Scientist: The binder covers a surface of helices, strands and loops on an NAD-dependent epimerase/dehydratase family protein from an unclassified Streptomyces.

The target is: MSTTRVMREGVSPVAAASVHYVTPGFLYGRPATTSMTGQWFAAAEAGHPVFYGDTEKRWSWVHVDDLAQAYVGILDNPAIVDGETFVIADEQRLRALDVPYAAVRAAGYTGEISLESAEAGGMMQMAADQDELVTSAKARRLLGLTPRRPSPTDAIDVHHRAWKAARPTG

The starting 67-residue minibinder is: SSEIERFFFKLAAEEAAEPLVEEIMERYGIDEESAKELAIENLVAILSAFNDSSPEEDREYFSSVLQ

Predicted starting complex, target first:
């Protein structure tokens, strides 16, 4: 029995034949310890922030609250979303380096960010070592996605305070 | 590869799980436990698009995340 079938039979508004693919941009916001921005805040406190790979690569980003909005849009629109693929991103054109630079400054780090090869950062950094510019026009049209959060750099101080408040104290 | 994509997707879904519950509560006007059930099934359904997915394991995982 598939989760999709159970959902169609009255467990959830998501249709049973809803096999849909949601591709998020790079995440930021909220005090999650696994977010990209959270990792850079932690590295700034350690005094050795590192950026891996091409300094000119550009990524699309998504705030976790906006991603959640899109997921609810899938719940609201099961017949429309069945078999569809959605990209959920704010369509920012920031360099991937701009975000850690803002993050470490917000955390009070005044040194330089060390530049290393993507290979030195491991498999995930190698996979991300390219332009990742996407559009969420389909999600805005079909899911009613209305991004409510500013870019990762515009509100970086807010994200830093939330991260700091949520982390364990030593 | 599909393994790496699933990892990133699952990481994103874990991060969005609590905000998803909040959005469901506000949108549908239901209590937290009911919203958690909908959120878990929604995330499991979304993850089912991956070849390596296990709905039983994913359900268990998100239940733990939302406890």
């Amino acid at each position: 029995m598939s989760t999709t079938r159970v959902m169609r039979e009255g467990v959830s508004p998501v249709a049973a034949a809803s096999v849909h693919y949601v591709t998020p941009g790079f995440l930021y916001g909220r005090p999650a310890t696994t977010s990209m921005t959270g990792q850079w805040f932690a590295a700034a406190e350690a005094g050795h922030p590192v950026f891996y790979g091409d300094t000119e690569k550009r990524w699309s980003w998504v705030h976790v609250d906006d991603l959640a909005q899109a997921y609810v849009g899938i719940l609201d629109n099961p017949a429309i979303v069945d078999g569809e693929t959605f990209v959920i991103a704010d369509e920012q054109r920031l360099r991937a380096l701009d975000v850690p630079y803002a993050a470490v400054r917000a955390a009070g780090y005044t040194g330089e960010i060390s530049l290393e090869s993507a290979e030195a950062g491991g498999m995930m950094q190698m996979a991300a070592d390219q332009d990742e510019l996407v559009t969420s026009a389909k999600a805005r049209r079909l899911l009613g996605l209305t991004p409510r959060r500013p870019s990762p750099t515009d509100a970086i101080d807010v994200h830093h305070r939330a991260w700091k408040a949520a982390r364990p104290t030593g | 590869s599909s393994e790496i994509e699933r990892f990133f997707f699952k990481l994103a879904a874990e991060e969005a799980a609590e905000p998803l519950v909040e959005e469901i509560m506000e949108r549908y006007g239901i209590d937290e436990e009911s919203a958690k059930e909908l959120a878990i099934e929604n995330l499991v359904a979304i993850l089912s698009a991956f070849n390596d997915s296990s709905p039983e394991e994913d359900r268990e995982y998100f239940s733990s995340v939302l406890q």

How do they meet?

Colleague: The binder's first two helices lie across a largely hydrophobic patch that includes target V22, P24, Y71 and L75, with salt bridges to target R30, D76 and R148. All structures and changes in binding are computed, with no measurement to confirm them. Each design is compared with the parent, the best design so far.

Scientist: Is A13Y with A16V better, worse or a tie?

Colleague: Far worse, by prediction. Both sit in the first helix. V16 keeps alanine's contacts with target L67 and Y71 and adds V64 and A68, while Y13 loses a faint touch on target Y71. The binder shifts, suggesting too little room for one or both larger side chains.

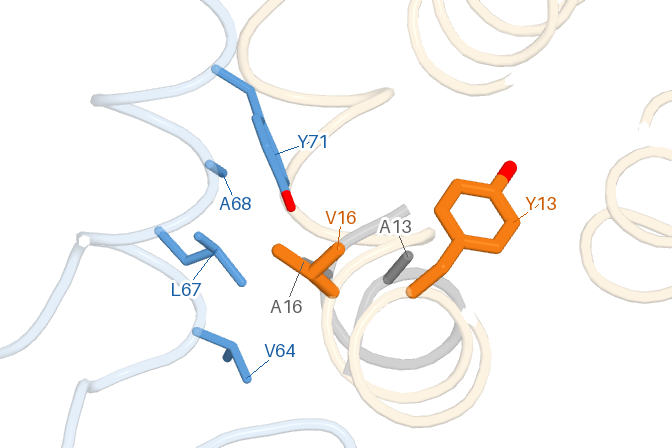
A16V and A13Y beside target V64, L67, A68 and Y71, with old side chains gray, new ones orange and target residues blue. Here and below, any dashes link polar atoms that lie close in one sampled model; the text follows the consensus of the predictions, so the two can differ.

Scientist: Would swapping the parent for F9L with L43A improve our hit?

Colleague: No, it's a predicted lateral change, so the parent stays. Binder position 9 keeps target P24 but loses V22, and position 43, in the second helix, leaves target Y71. Binder N42 also loses its hydrogen bond to that tyrosine's backbone, so these contacts seem dispensable.

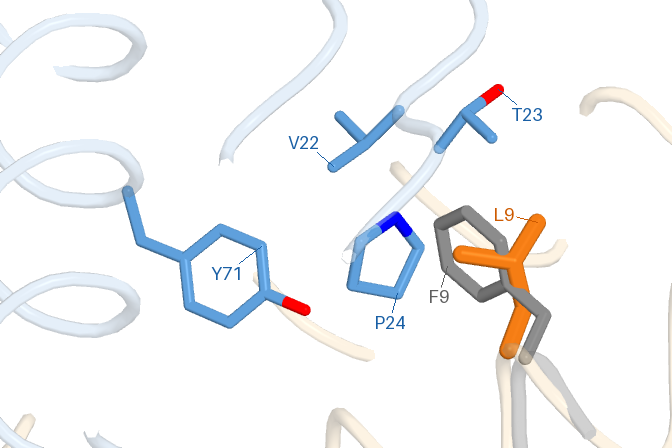
F9L near target V22, T23 and P24.

Scientist: What do R27E and Y28F do to affinity?

Colleague: They lower predicted affinity sharply. In the first helix, R27 forms a salt bridge with target D76, and Y28 hydrogen-bonds to it. Glutamate puts a like charge beside that aspartate, while phenylalanine, lacking the hydroxyl, rests on target L75. Either change could be costly.

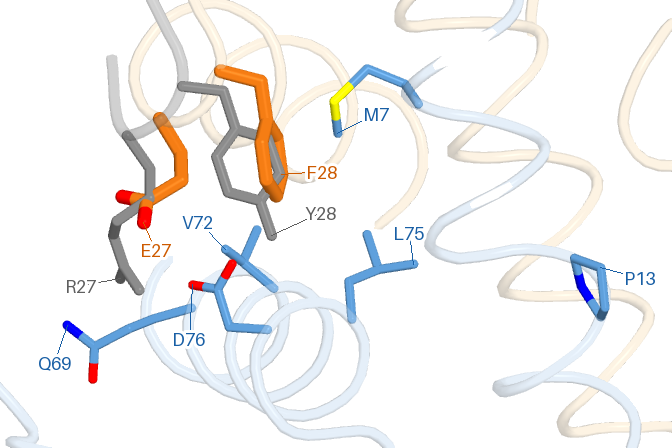
R27E and Y28F around target V72, L75 and D76.

Scientist: How would you tag L11N with A16Y?

Colleague: Much worse, as modelled. Binder position 11 only grazes the target, at L27 before and T34 after. Binder Y16 adds target V64 and a hydrogen bond to Y71, yet the pose moves. Again, a larger residue at 16 may be crowding the helix.

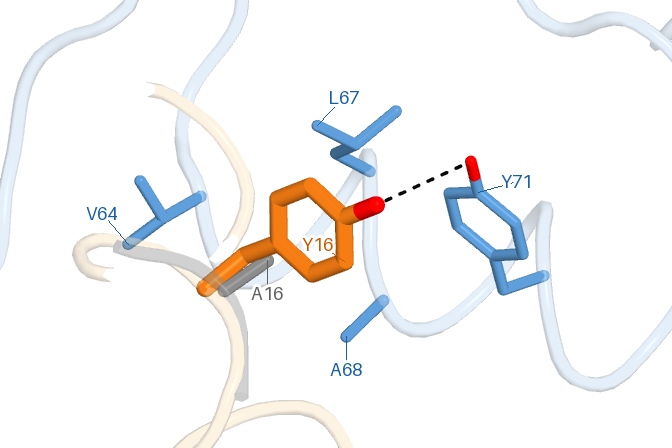
A16Y beside target V64, L67, A68 and Y71.

Scientist: Would R27Y with L38E improve on the parent?

Colleague: No, it's a large predicted setback. The arginine that paired with target D76 is gone, whereas L38, in the second helix, has no stable contact in the parent. Losing the salt bridge is a plausible cause, but this design cannot be placed reliably, so its contacts are unknown.

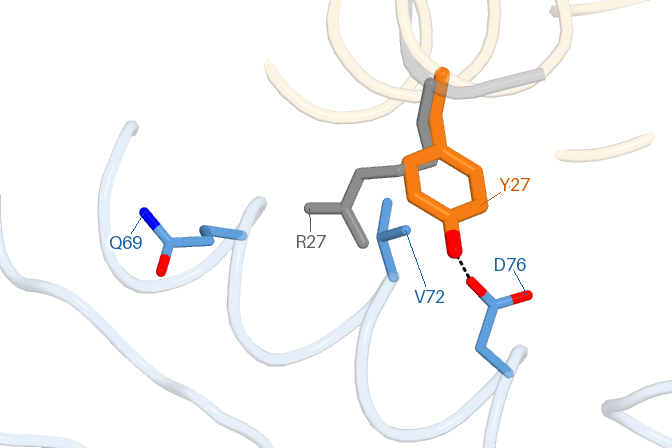
R27Y near target Q69, V72 and D76.

Scientist: How does affinity respond to F9W with E15G?

Colleague: It's expected to hold steady. Binder W9 only brushes target V22 and P24, where phenylalanine sits snugly. Glycine gives up glutamate's hydrogen bond to target T34 and most of its contact with L27. Neither original side chain appears essential.

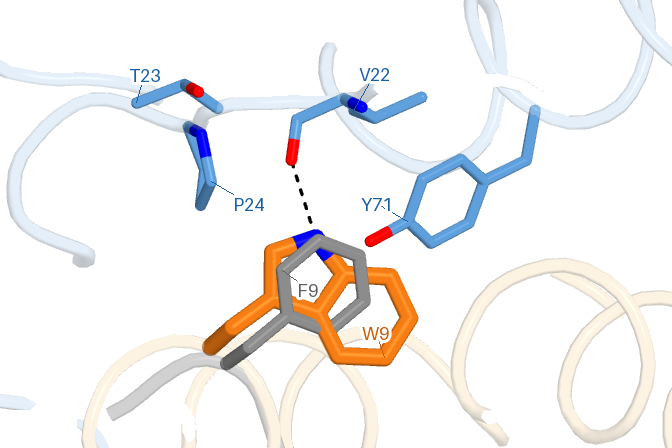
F9W near target V22, T23 and P24.

Scientist: Better, worse or a tie for E5Q with L43F?

Colleague: Worse, in the prediction. Position 5, early in the first helix, goes from no lasting contact to skimming target Y21. Binder F43 meets target Y71 as leucine does, but the pose shifts and binder E23 leaves target Q69. The contacts give no clear cause.

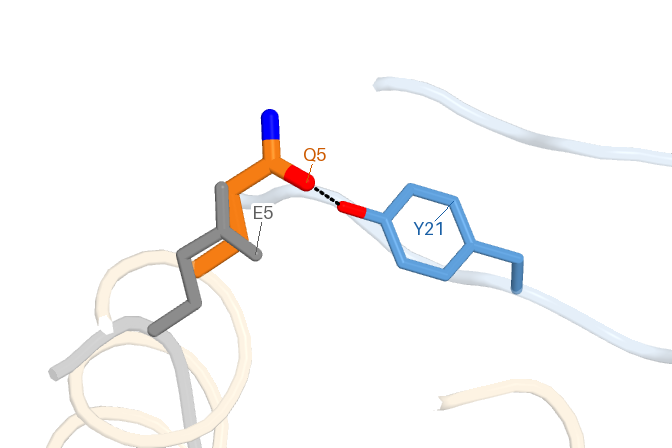
E5Q beside target Y21.

Scientist: Would trading the parent for A13D with E41L help?

Colleague: No, the computed setback is large, and no reliable binding pose emerges. In the parent, A13 lightly touches target Y71, and E41, in the second helix, has no steady partner. A charge beside the hydrophobic patch may be unfavorable, though E41L could also contribute.

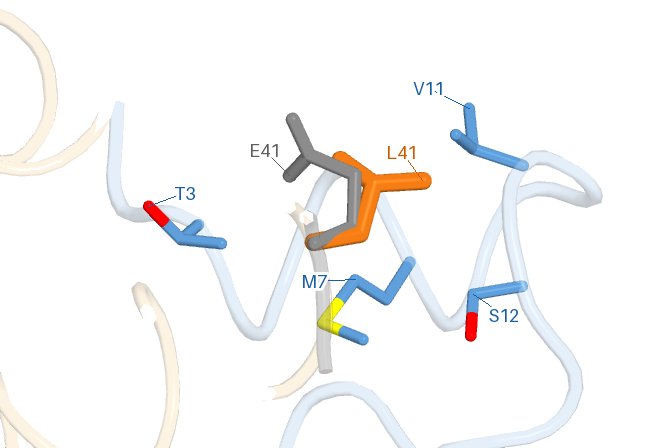
E41L laid onto the parent's pose, near target T3, M7, V11 and S12.

Scientist: What happens to affinity with L43V and F50L?

Colleague: It's predicted to fall. Binder position 43 loses target Y71, and position 50, also in the second helix, has no stable contact either way. The binder moves, separating its A12 from target L27 and its A16 from target Y71. Since the L43A design ties, losing leucine's contact seems an insufficient explanation.

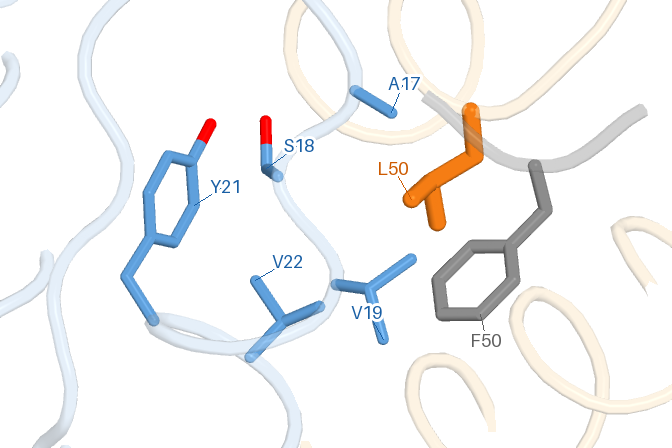
F50L near target A17, Y21 and V22.

Scientist: Which tag fits F9N with I46M?

Colleague: A predicted tie. Binder N9 skims target Y21 through P24, replacing firmer contact with V22 and P24. In the second helix, M46 keeps target Y71 and I74 but loses V22. Close packing on that valine looks optional.

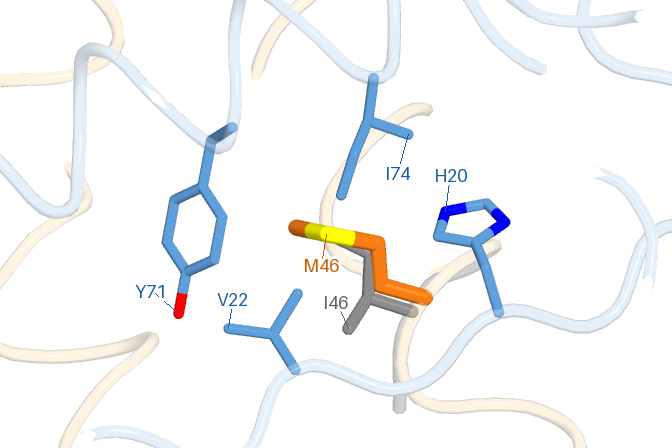
I46M beside target V22, Y71 and I74.

Scientist: Would E15Q with N42F improve our hit?

Colleague: Yes, it's a large predicted improvement, and this becomes the parent. Binder position 42 trades its hydrogen bond to target Y71's backbone for packing against Y71, I74 and L75. Binder position 15 moves from target L27 and T34 to S35 as the pose shifts. An aromatic ring plausibly suits that hydrophobic cluster, though neither mutation is tested alone.

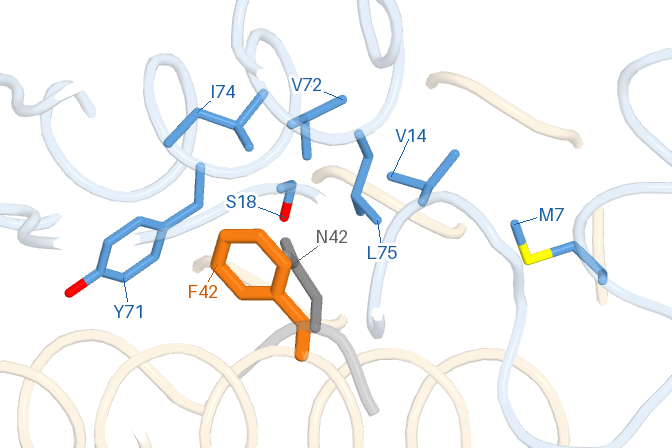
N42F among target Y71, I74 and L75.

Scientist: What do F8Q and E22D do to this parent's affinity?

Colleague: Nothing meaningful is predicted, so neither is kept. Despite a shifted pose, binder position 8 still lies against target M124, and position 22 still pairs with target R30. Both first-helix sites seem tolerant, with the shorter acid preserving the charge.

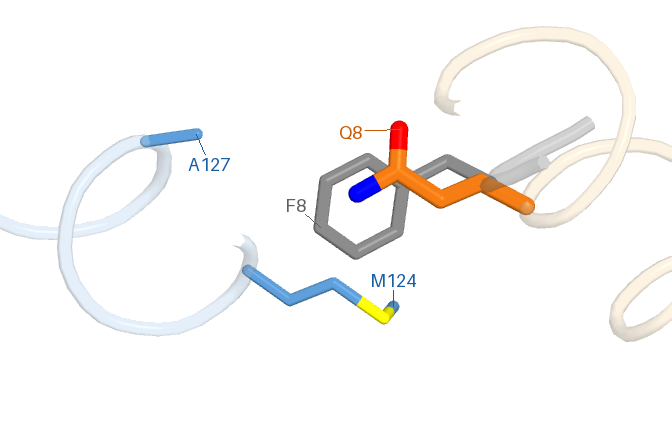
F8Q near target M124 and A127.

Scientist: Is L20F with L38F better, worse or tied?

Colleague: Far worse, as computed. In the first helix, F20 adds target V72 to leucine's contact with Y71. Binder position 38 moves from target L75 to M7 and V11. Binder I24 also loses target L75, and binder E23 loses target Q69, so the extra bulk may disturb neighboring packing.

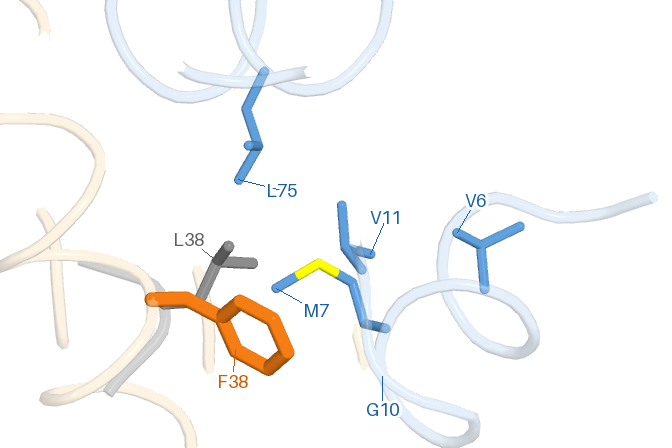
L38F near target M7, V11 and L75.

Scientist: Would P19A with E23K be a step up?

Colleague: No, it's modelled as a sideways move, and the parent stays. In the first helix, A19 loosens proline's contacts with target R30 and V64. Binder K23 loses target V72 and the R148 salt bridge but keeps Q69 and reaches D65 and A68, which may compensate.

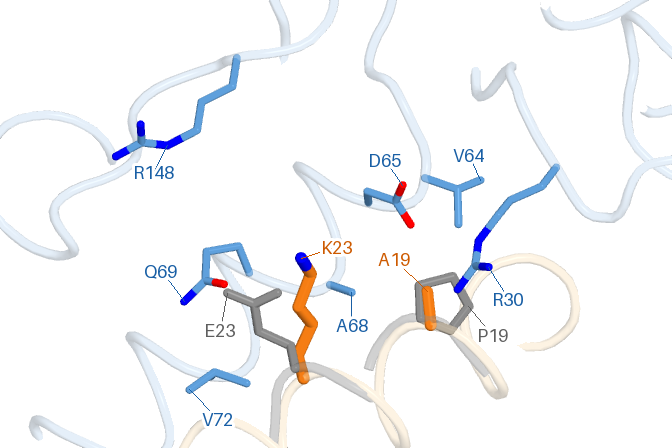
E23K and P19A near target R30, V64, D65, Q69 and R148.

Scientist: How do F9N and A12I affect affinity?

Colleague: They raise predicted affinity, and both carry forward. Binder N9 exchanges packing along target Y21 through P24 for contact with Y21 alone, including a hydrogen bond. Binder I12 meets target P24 and L27 as alanine does, perhaps filling the space better. The pose shifts, bringing binder F50 onto target V22. F9N also appears in a tie, but with another parent and partner mutation, so the credit stays with the pair.

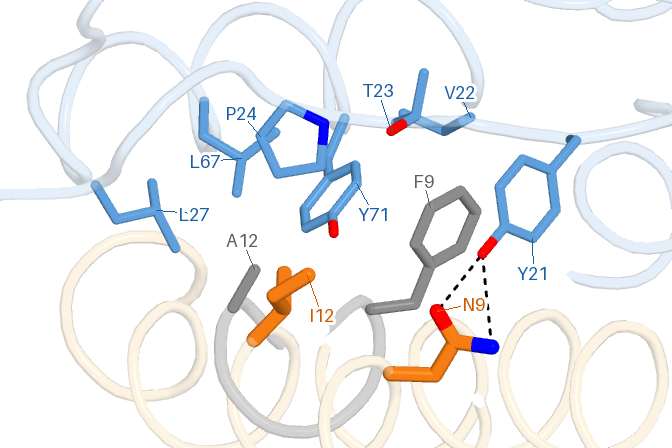
A12I and F9N beside target Y21, P24 and L27.

Scientist: What tag does E23A with A45P get?

Colleague: Worse, by prediction. Binder A23 keeps target A68 but loses Q69, V72 and the R148 salt bridge. Binder position 45 goes from grazing target P13, A16 and A17 to resting on V14, and binder N9 loses its hydrogen bond. Proline may distort the second helix, and the E23K tie suggests the salt bridge alone isn't the explanation.

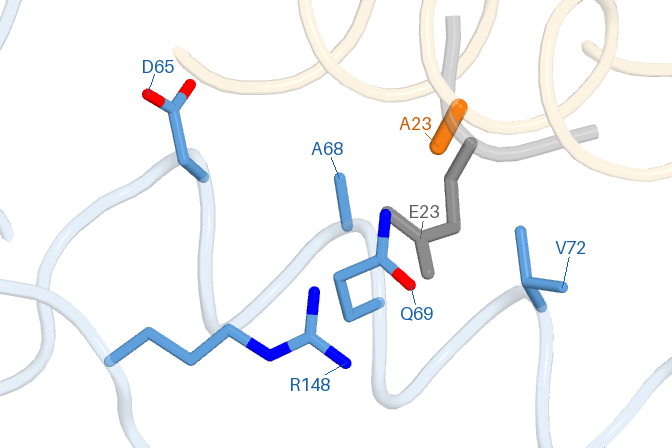
E23A near target A68, Q69, V72 and R148.

Scientist: Which design is best overall?

Colleague: The one carrying F9N, A12I, E15Q and N42F. It is predicted to bind far better than the start, with a confidently modelled interface.

Its sequence is: SSEIERFFNKLIAEQAAEPLVEEIMERYGIDEESAKELAIEFLVAILSAFNDSSPEEDREYFSSVLQ

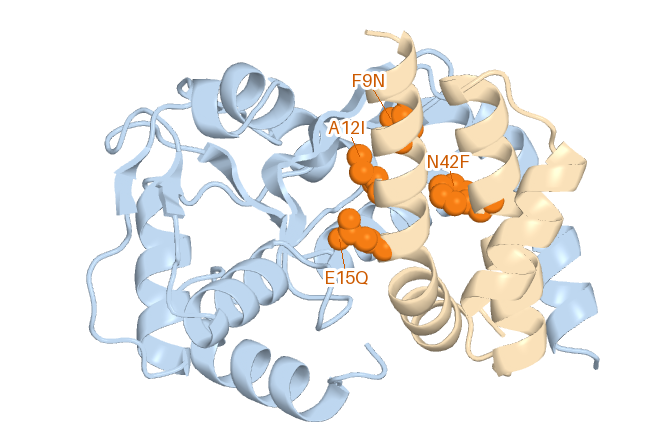
The final complex, with the target pale blue, the binder pale orange and the side chains changed from the start as orange spheres.

Scientist: So what does this target want from a binder?

Colleague: The predictions favor hydrophobic cover of target Y71, I74 and L75, with an aromatic residue at binder 42 supported by L20, I24 and I46. They favor isoleucine at binder 12 against target P24 and L27, paired with asparagine at 9 bonding to target Y21. They also favor a positive charge at binder 27 and a hydrogen-bond donor at 28 for target D76, and an acid at 22 maintains the pairing with target R30. Binder positions 8, 15 and 19 look tolerant.

Because the mutations come in pairs, individual preferences are inferences. With that limit, the predictions favor keeping binder 13 and 16 small, and avoiding an acid facing target D76, phenylalanines at binder 20 and 38 together, and proline within the second helix.